The target is Glyoxalase domain-containing protein 5.

Target sequence: MTVKSIKDTTAFYSKILGMEVTTFKGDRKALCFGEQKFNLHEVGKEFEPKASHPVPGSLDICLITEAPLDEVIARLKACDVPIEEGPVPRTGATGPIMSIYFRDPDRNLIEVSNYISS

Starting minibinder sequence: GLSIEENLDEMMEFSRLFQKTEAFQKLENHPDVEEVQIVFRAHPERPSYRIRVVIKPGVSAGRRRRIRRKGRELYRLMMRALRVFLAARRA

All structures and binding outcomes described here are computed predictions, and none has been measured.

What does p.Asp9Trp/p.Gln19Lys do to the binder's first helix?

In the starting design, which is the initial baseline, Asp9 forms a salt bridge with target Lys7, and Gln19 hydrogen-bonds to the backbone of target Gly26. Predicted binding is far weaker, so the baseline stays. The variant cannot be placed reliably on the target, leaving no contacts to interpret. Trading a charge pair for a bulky ring may contribute, but either replacement could be responsible.

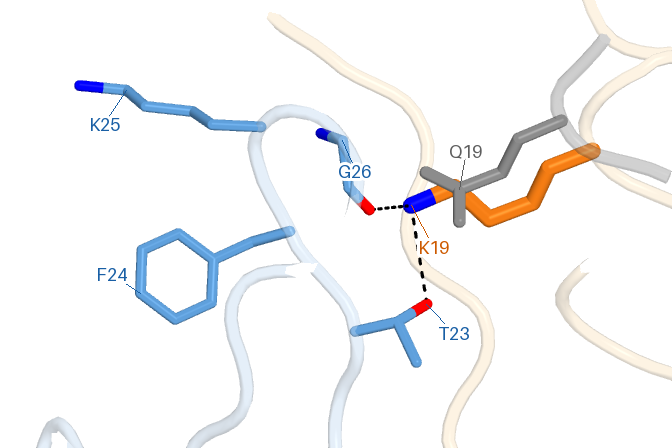
Binder p.Gln19Lys is shown with the old side chain in gray, the new one in orange, and target Thr23, Phe24, Lys25 and Gly26 in blue. These views use one predicted model apiece and draw its polar contacts as dashes; a bond that most other predictions lack is treated as absent in the text.

How does p.Glu5Met/p.Gln37Asn fare?

Binder Glu5 pairs with target Lys15, while Gln37, on the binder's first strand, rests against target Thr22. The replacements are predicted to weaken binding and are dropped. Met5 touches target Ala11, Asn37 still reaches Thr22, and binder Glu35 loses contact with target Phe24. The missing salt bridge is a plausible cause, since methionine has no charge to offer lysine.

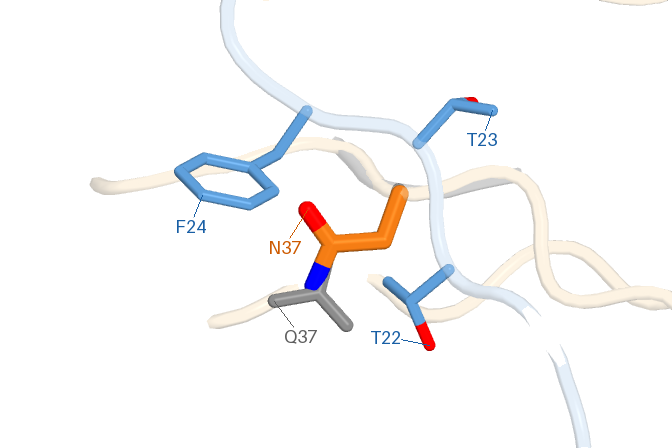
Binder p.Gln37Asn appears beside target Thr22, Thr23 and Phe24.

What follows from p.Gln19Leu/p.Val39Ser?

Binder Gln19 bonds to the backbone of target Gly26, and Val39, on the first strand, lies against target Glu20 and Thr22. Predicted binding is about the same, and the baseline stands. Leu19 touches target Thr23, while Ser39 keeps valine's neighbors and adds a hydrogen bond to Thr22. These contacts may offset the loss of the Gly26 bond and of binder Glu35's contact with target Phe24.

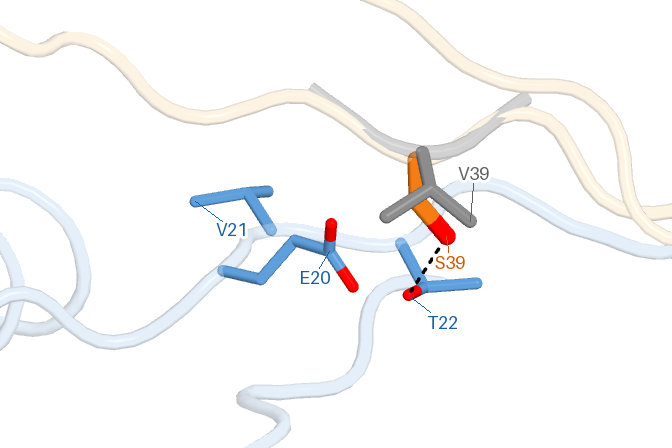
Binder p.Val39Ser is drawn with target Glu20, Val21 and Thr22.

What is the effect of p.Leu8Ala/p.Glu35Met?

Leu8 in the binder's first helix meets target Thr10 and Ala11, and Glu35 in its first strand meets target Phe24. There is no clear predicted gain or loss, and neither replacement is kept. Ala8 retains only Ala11, and Met35 still covers Phe24. Contacts shift elsewhere, and a new hydrogen bond from binder Ser15 to target Lys29 may help compensate for the smaller side chain.

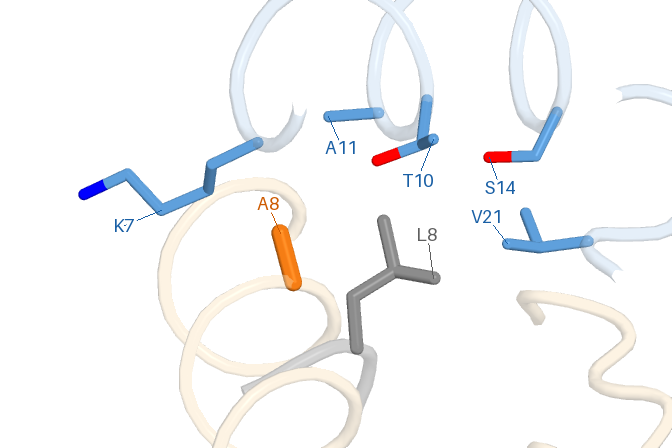
Binder p.Leu8Ala is shown with target residues including Thr10 and Ala11.

What happens with p.Phe40Asn on its own?

Binder Phe40 pairs backbone to backbone with Val21 in a target strand and lays its ring against that residue. Predicted binding hardly changes, so the baseline is retained. Asn40 preserves the backbone bond without the packing, and binder Gln19 gains contacts with target Thr23 and Phe24. The ring seems dispensable, perhaps because strand pairing relies on main-chain atoms.

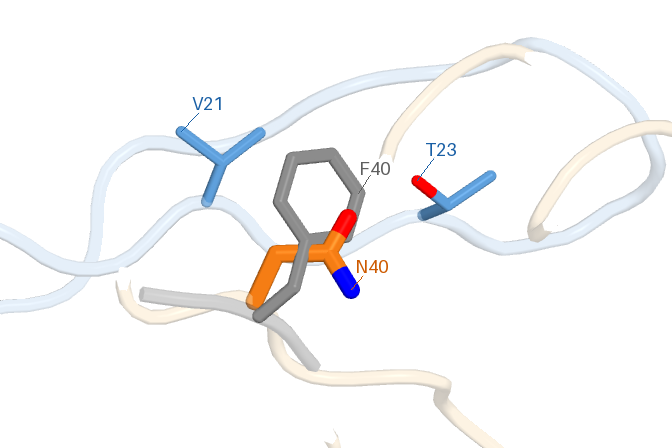
Binder p.Phe40Asn appears with target Val21 and Thr23.

How does the complex respond to p.Ile4Gln?

Ile4, near the start of the binder's first helix, leans on target Lys15. The replacement is predicted to destabilize the complex and is set aside. Gln4 still touches Lys15 and adds a hydrogen bond to the backbone of target Ser14, so the contacts alone do not explain the result. Possibly that bond does not repay the cost of stripping water from an amide.

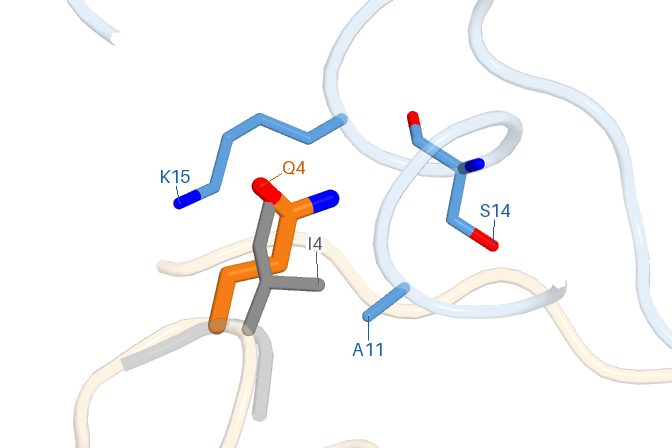
Binder p.Ile4Gln is drawn near target Ala11, Ser14 and Lys15.

What comes of p.Arg16Asp/p.Phe40Leu?

Arg16, in the binder's first helix, has no lasting target contact, while Phe40 meets target Val21 through both backbone and ring. This variant is predicted to strengthen binding and becomes the baseline. Asp16 touches target Asp27 and forms a salt bridge with target Lys29. Leu40 keeps the backbone bond and contacts Val21 and target Thr23. Binder Gln19 gains a hydrogen bond to Thr23, although binder Asp9 loses its salt bridge. An acid probably suits Lys29 better than arginine does, but the two replacements' effects cannot be separated.

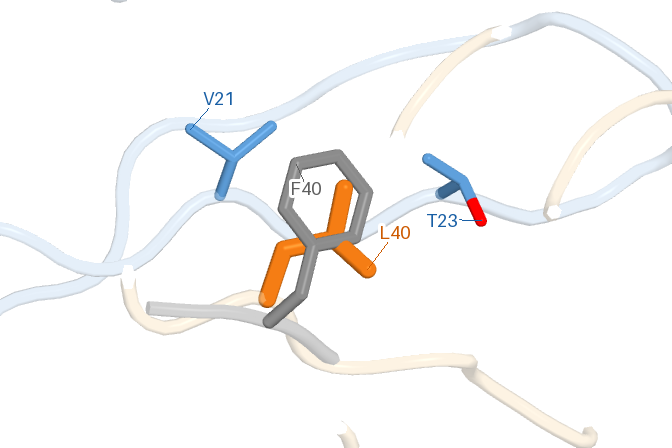
Binder p.Phe40Leu is shown beside target Val21 and Thr23.

Where does p.Leu8Phe/p.Gln37Asn lead?

In this baseline, binder Leu8 sits against target Thr10 and Val21, and binder Gln37 against target Thr22. The result is a large predicted loss, and both replacements are discarded. No trustworthy bound arrangement emerges. Position 8 tolerates alanine in an earlier variant but may lack room for a ring, though Asn37 also appears in an earlier predicted loss and could share the blame.

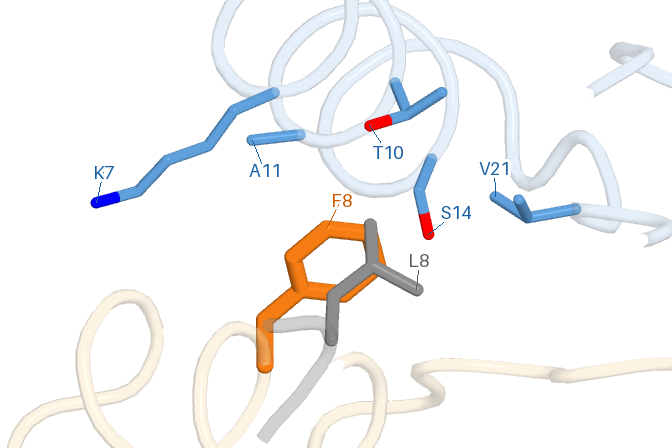
Binder p.Leu8Phe appears with target residues including Thr10, Ala11 and Val21.

What does p.Met12Phe/p.Glu28Asp bring?

Met12, in the binder's first helix, contacts target Lys7 and Lys29, while Glu28, in its second helix, only grazes target Lys25. Predicted binding is stronger, and both replacements enter the baseline. Phe12 reaches target Ile6, Lys7, Thr10, Val21 and Lys29, whereas Asp28 has no steady partner. Binder Asp9 regains its salt bridge with Lys7. The ring plausibly fills a nonpolar patch between the target's helix and strands, although it is not tested alone.

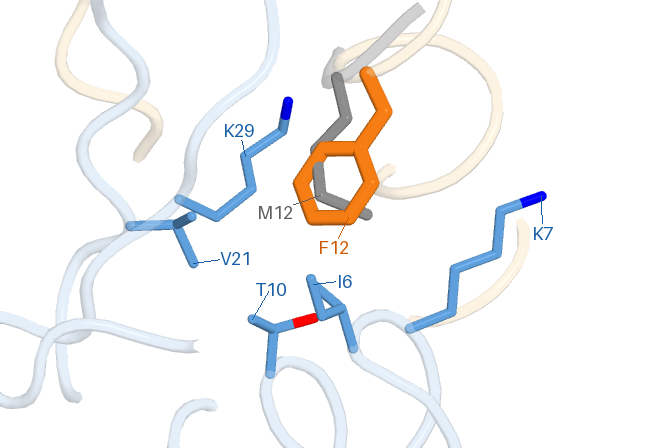
Binder p.Met12Phe is drawn among target Ile6, Lys7, Thr10, Val21 and Lys29.

How does p.Leu40Val/p.Arg50Lys compare with the baseline?

Binder Leu40 bonds to and rests on target Val21, and Arg50, on the binder's second strand, forms a salt bridge with target Glu20. The pair is predicted to weaken binding greatly and is not adopted. Both new residues keep those interactions, but binder Gln19 loses its hydrogen bond to target Thr23, and binder Ile38 its packing there. The shorter, beta-branched valine may shift how the strands sit, though the contacts do not account well for so large an effect.

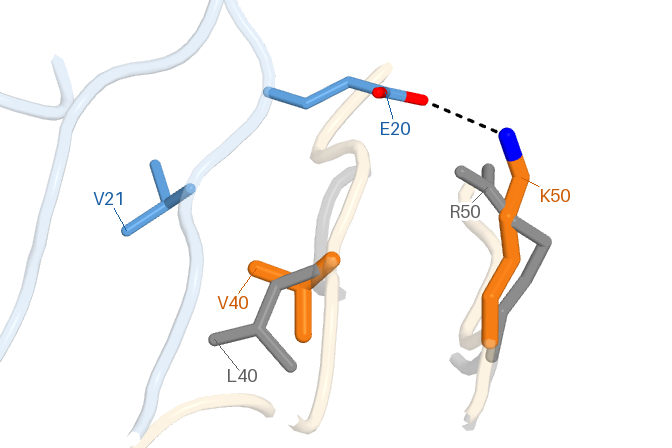
Binder p.Leu40Val/p.Arg50Lys is shown with target Glu20 and Val21.

What about p.Asn7Gln?

Asn7 lies in the binder's first helix and makes no persistent contact with the target. The replacement is predicted to stabilize the complex, so it joins the baseline. Gln7 has no persistent contact either, leaving the result unexplained by the interface. Glutamine generally favors helices more than asparagine does, and it may steady the helix that presents binder Phe12 and Asp16.

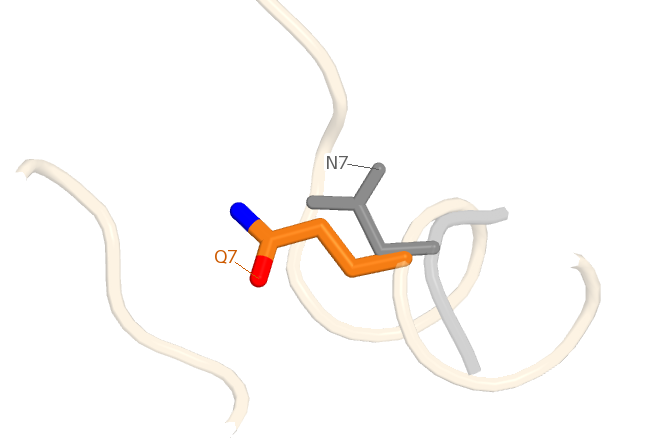
Binder p.Asn7Gln appears with no target residue near enough to draw.

What results from p.Glu5Gln/p.Asp16Asn?

Binder Glu5 and Asp16 form salt bridges with target Lys15 and Lys29, respectively. Predicted binding is weaker, and the baseline keeps its acids. Gln5 still touches target Ala11 and Asn16 hydrogen-bonds to target Asp27, but the salt bridges vanish, as do binder Gln19's bonds to target Thr23 and Phe24. Because these amides resemble the acids in size, lost charge is the likely reason, at one position or both.

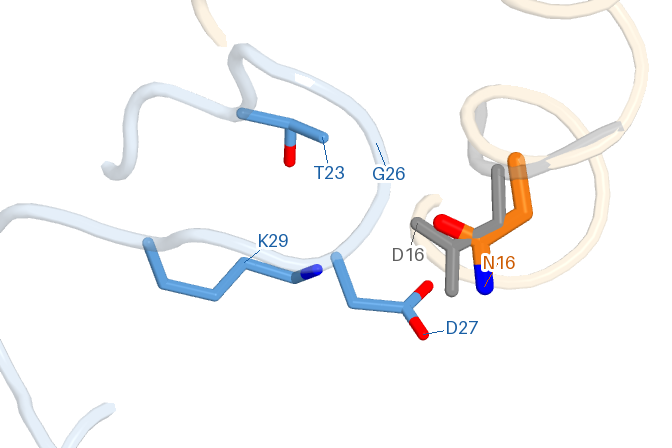
Binder p.Asp16Asn is drawn with target Thr23, Gly26, Asp27 and Lys29.

How does p.Leu40Lys play out?

Binder Leu40 supplies a backbone bond and nonpolar packing to target Val21. The variant gives a predicted loss and is left behind. Lys40 keeps only the backbone bond, and binder Asp16 parts from target Asp27 and Lys29. Asparagine gives up the same packing without penalty on an earlier baseline, so lysine's length or charge, and the disturbance around Asp16, seem likelier causes.

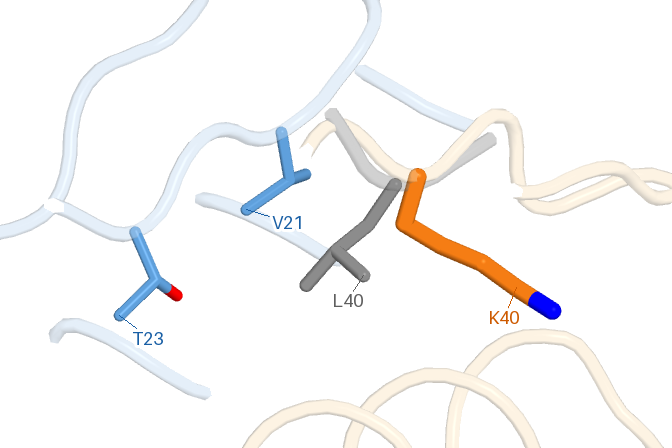
Binder p.Leu40Lys is shown near target Val21 and Thr23.

What does p.Arg50Lys do by itself?

Binder Arg50 pairs its charge with target Glu20. Predicted binding is essentially unchanged, and arginine stays in the baseline. Lys50 only brushes Glu20, suggesting that this salt bridge contributes little. It also points to Val40, alone or in combination, as the source of the large predicted loss with p.Leu40Val/p.Arg50Lys, although the baselines differ at position 7.

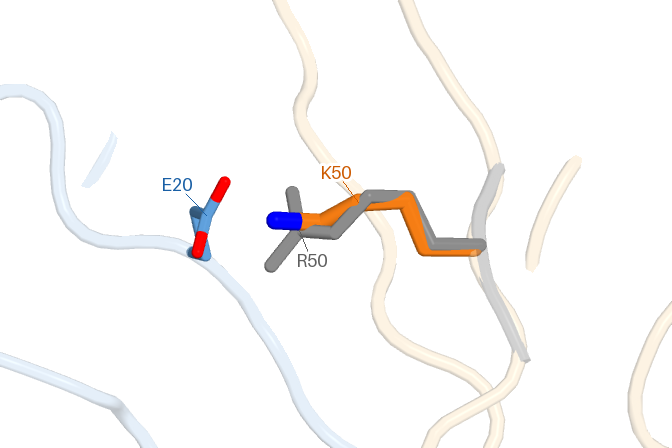
Binder p.Arg50Lys appears beside target Glu20.

What is the outcome of p.Asp9Glu/p.Phe12Arg?

Binder Asp9 forms a salt bridge with target Lys7, and binder Phe12 nestles among target Lys7, Thr10, Val21 and Lys29. The variant is predicted to destabilize the complex severely, so the baseline holds. Glu9 scarcely reaches Lys7, and Arg12 brings a positive charge close to that same lysine. Repulsion, lost ring packing and the broken salt bridge probably add together.

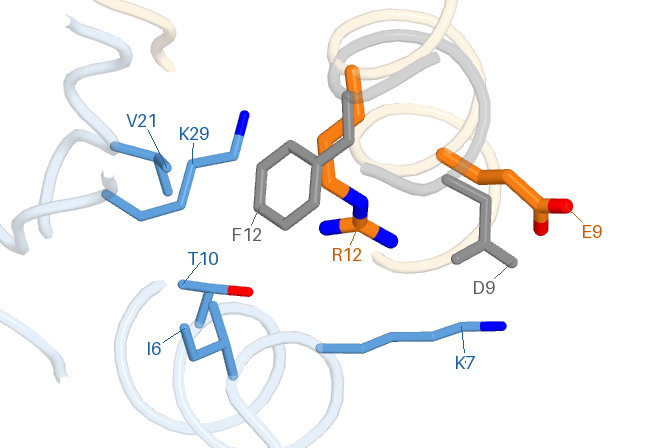
Binder p.Asp9Glu/p.Phe12Arg is drawn with target Ile6, Lys7, Thr10, Val21 and Lys29.

What changes with p.Phe12Gly/p.Glu34Tyr?

Binder Phe12 spans target Lys7, Thr10, Val21 and Lys29, while Glu34, on the binder's first strand, just skims target Lys25. Predicted binding is much weaker, and neither replacement is carried forward. Gly12 makes only faint contact with Lys29, and Tyr34 remains marginal. Glycine probably empties the patch and loosens the helix, which would fit binder Gln19's lost bonds to target Thr23 and Phe24, though a role for Tyr34 cannot be excluded.

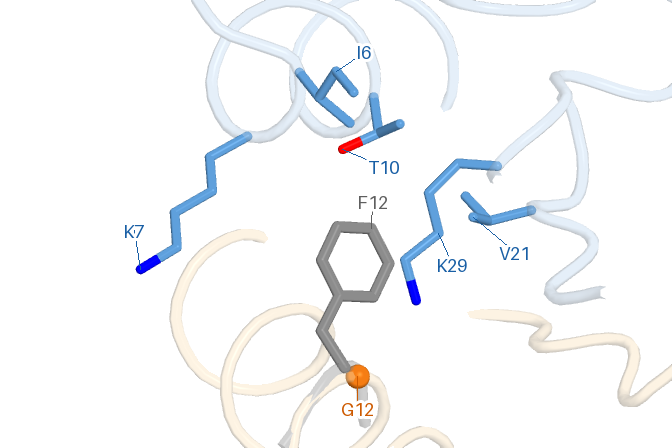
Binder p.Phe12Gly is shown with target Ile6, Lys7, Thr10, Val21 and Lys29.

Which design comes out best overall?

It carries p.Asn7Gln/p.Met12Phe/p.Arg16Asp/p.Glu28Asp/p.Phe40Leu. Its predicted binding is far stronger than the starting design's, and its interface is modelled with confidence.

Final sequence: GLSIEEQLDEMFEFSDLFQKTEAFQKLDNHPDVEEVQIVLRAHPERPSYRIRVVIKPGVSAGRRRRIRRKGRELYRLMMRALRVFLAARRA

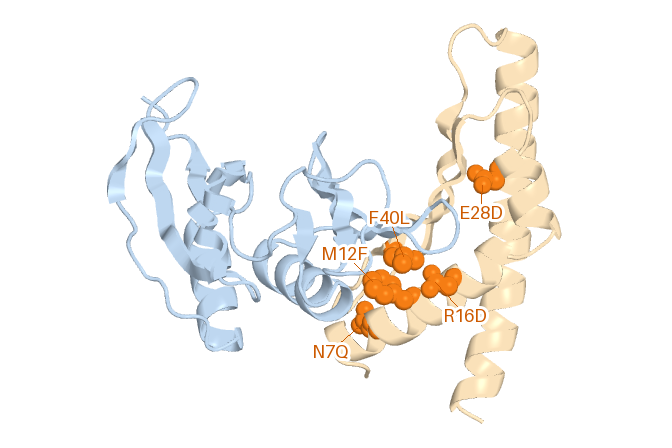
The whole final complex shows the target in pale blue and the binder in pale orange, with side chains that differ from the start as orange spheres.

What does this target want from a binder?

The predictions favor a binder strand whose Ile38 and Leu40 pair through their backbones with target Thr23 and Val21, alongside a helix that presents an aromatic ring at position 12. They favor acids at binder positions 5, 9 and 16, facing target Lys15, Lys7 and Lys29, although the evidence for the ring and the acids comes from paired replacements. Single replacements favor isoleucine over glutamine at binder position 4 and glutamine over asparagine at position 7. Binder Gln19 hydrogen-bonds along target Thr23 to Gly26, though leucine is tolerated there in an early variant, and binder position 50 accepts arginine or lysine.

The predictions argue against arginine or glycine at binder position 12, lysine and probably valine at 40, and neutralizing the helix's acids. Less certainly, they also disfavor bulky rings at positions 8 and 9, lysine at 19 and asparagine at 37.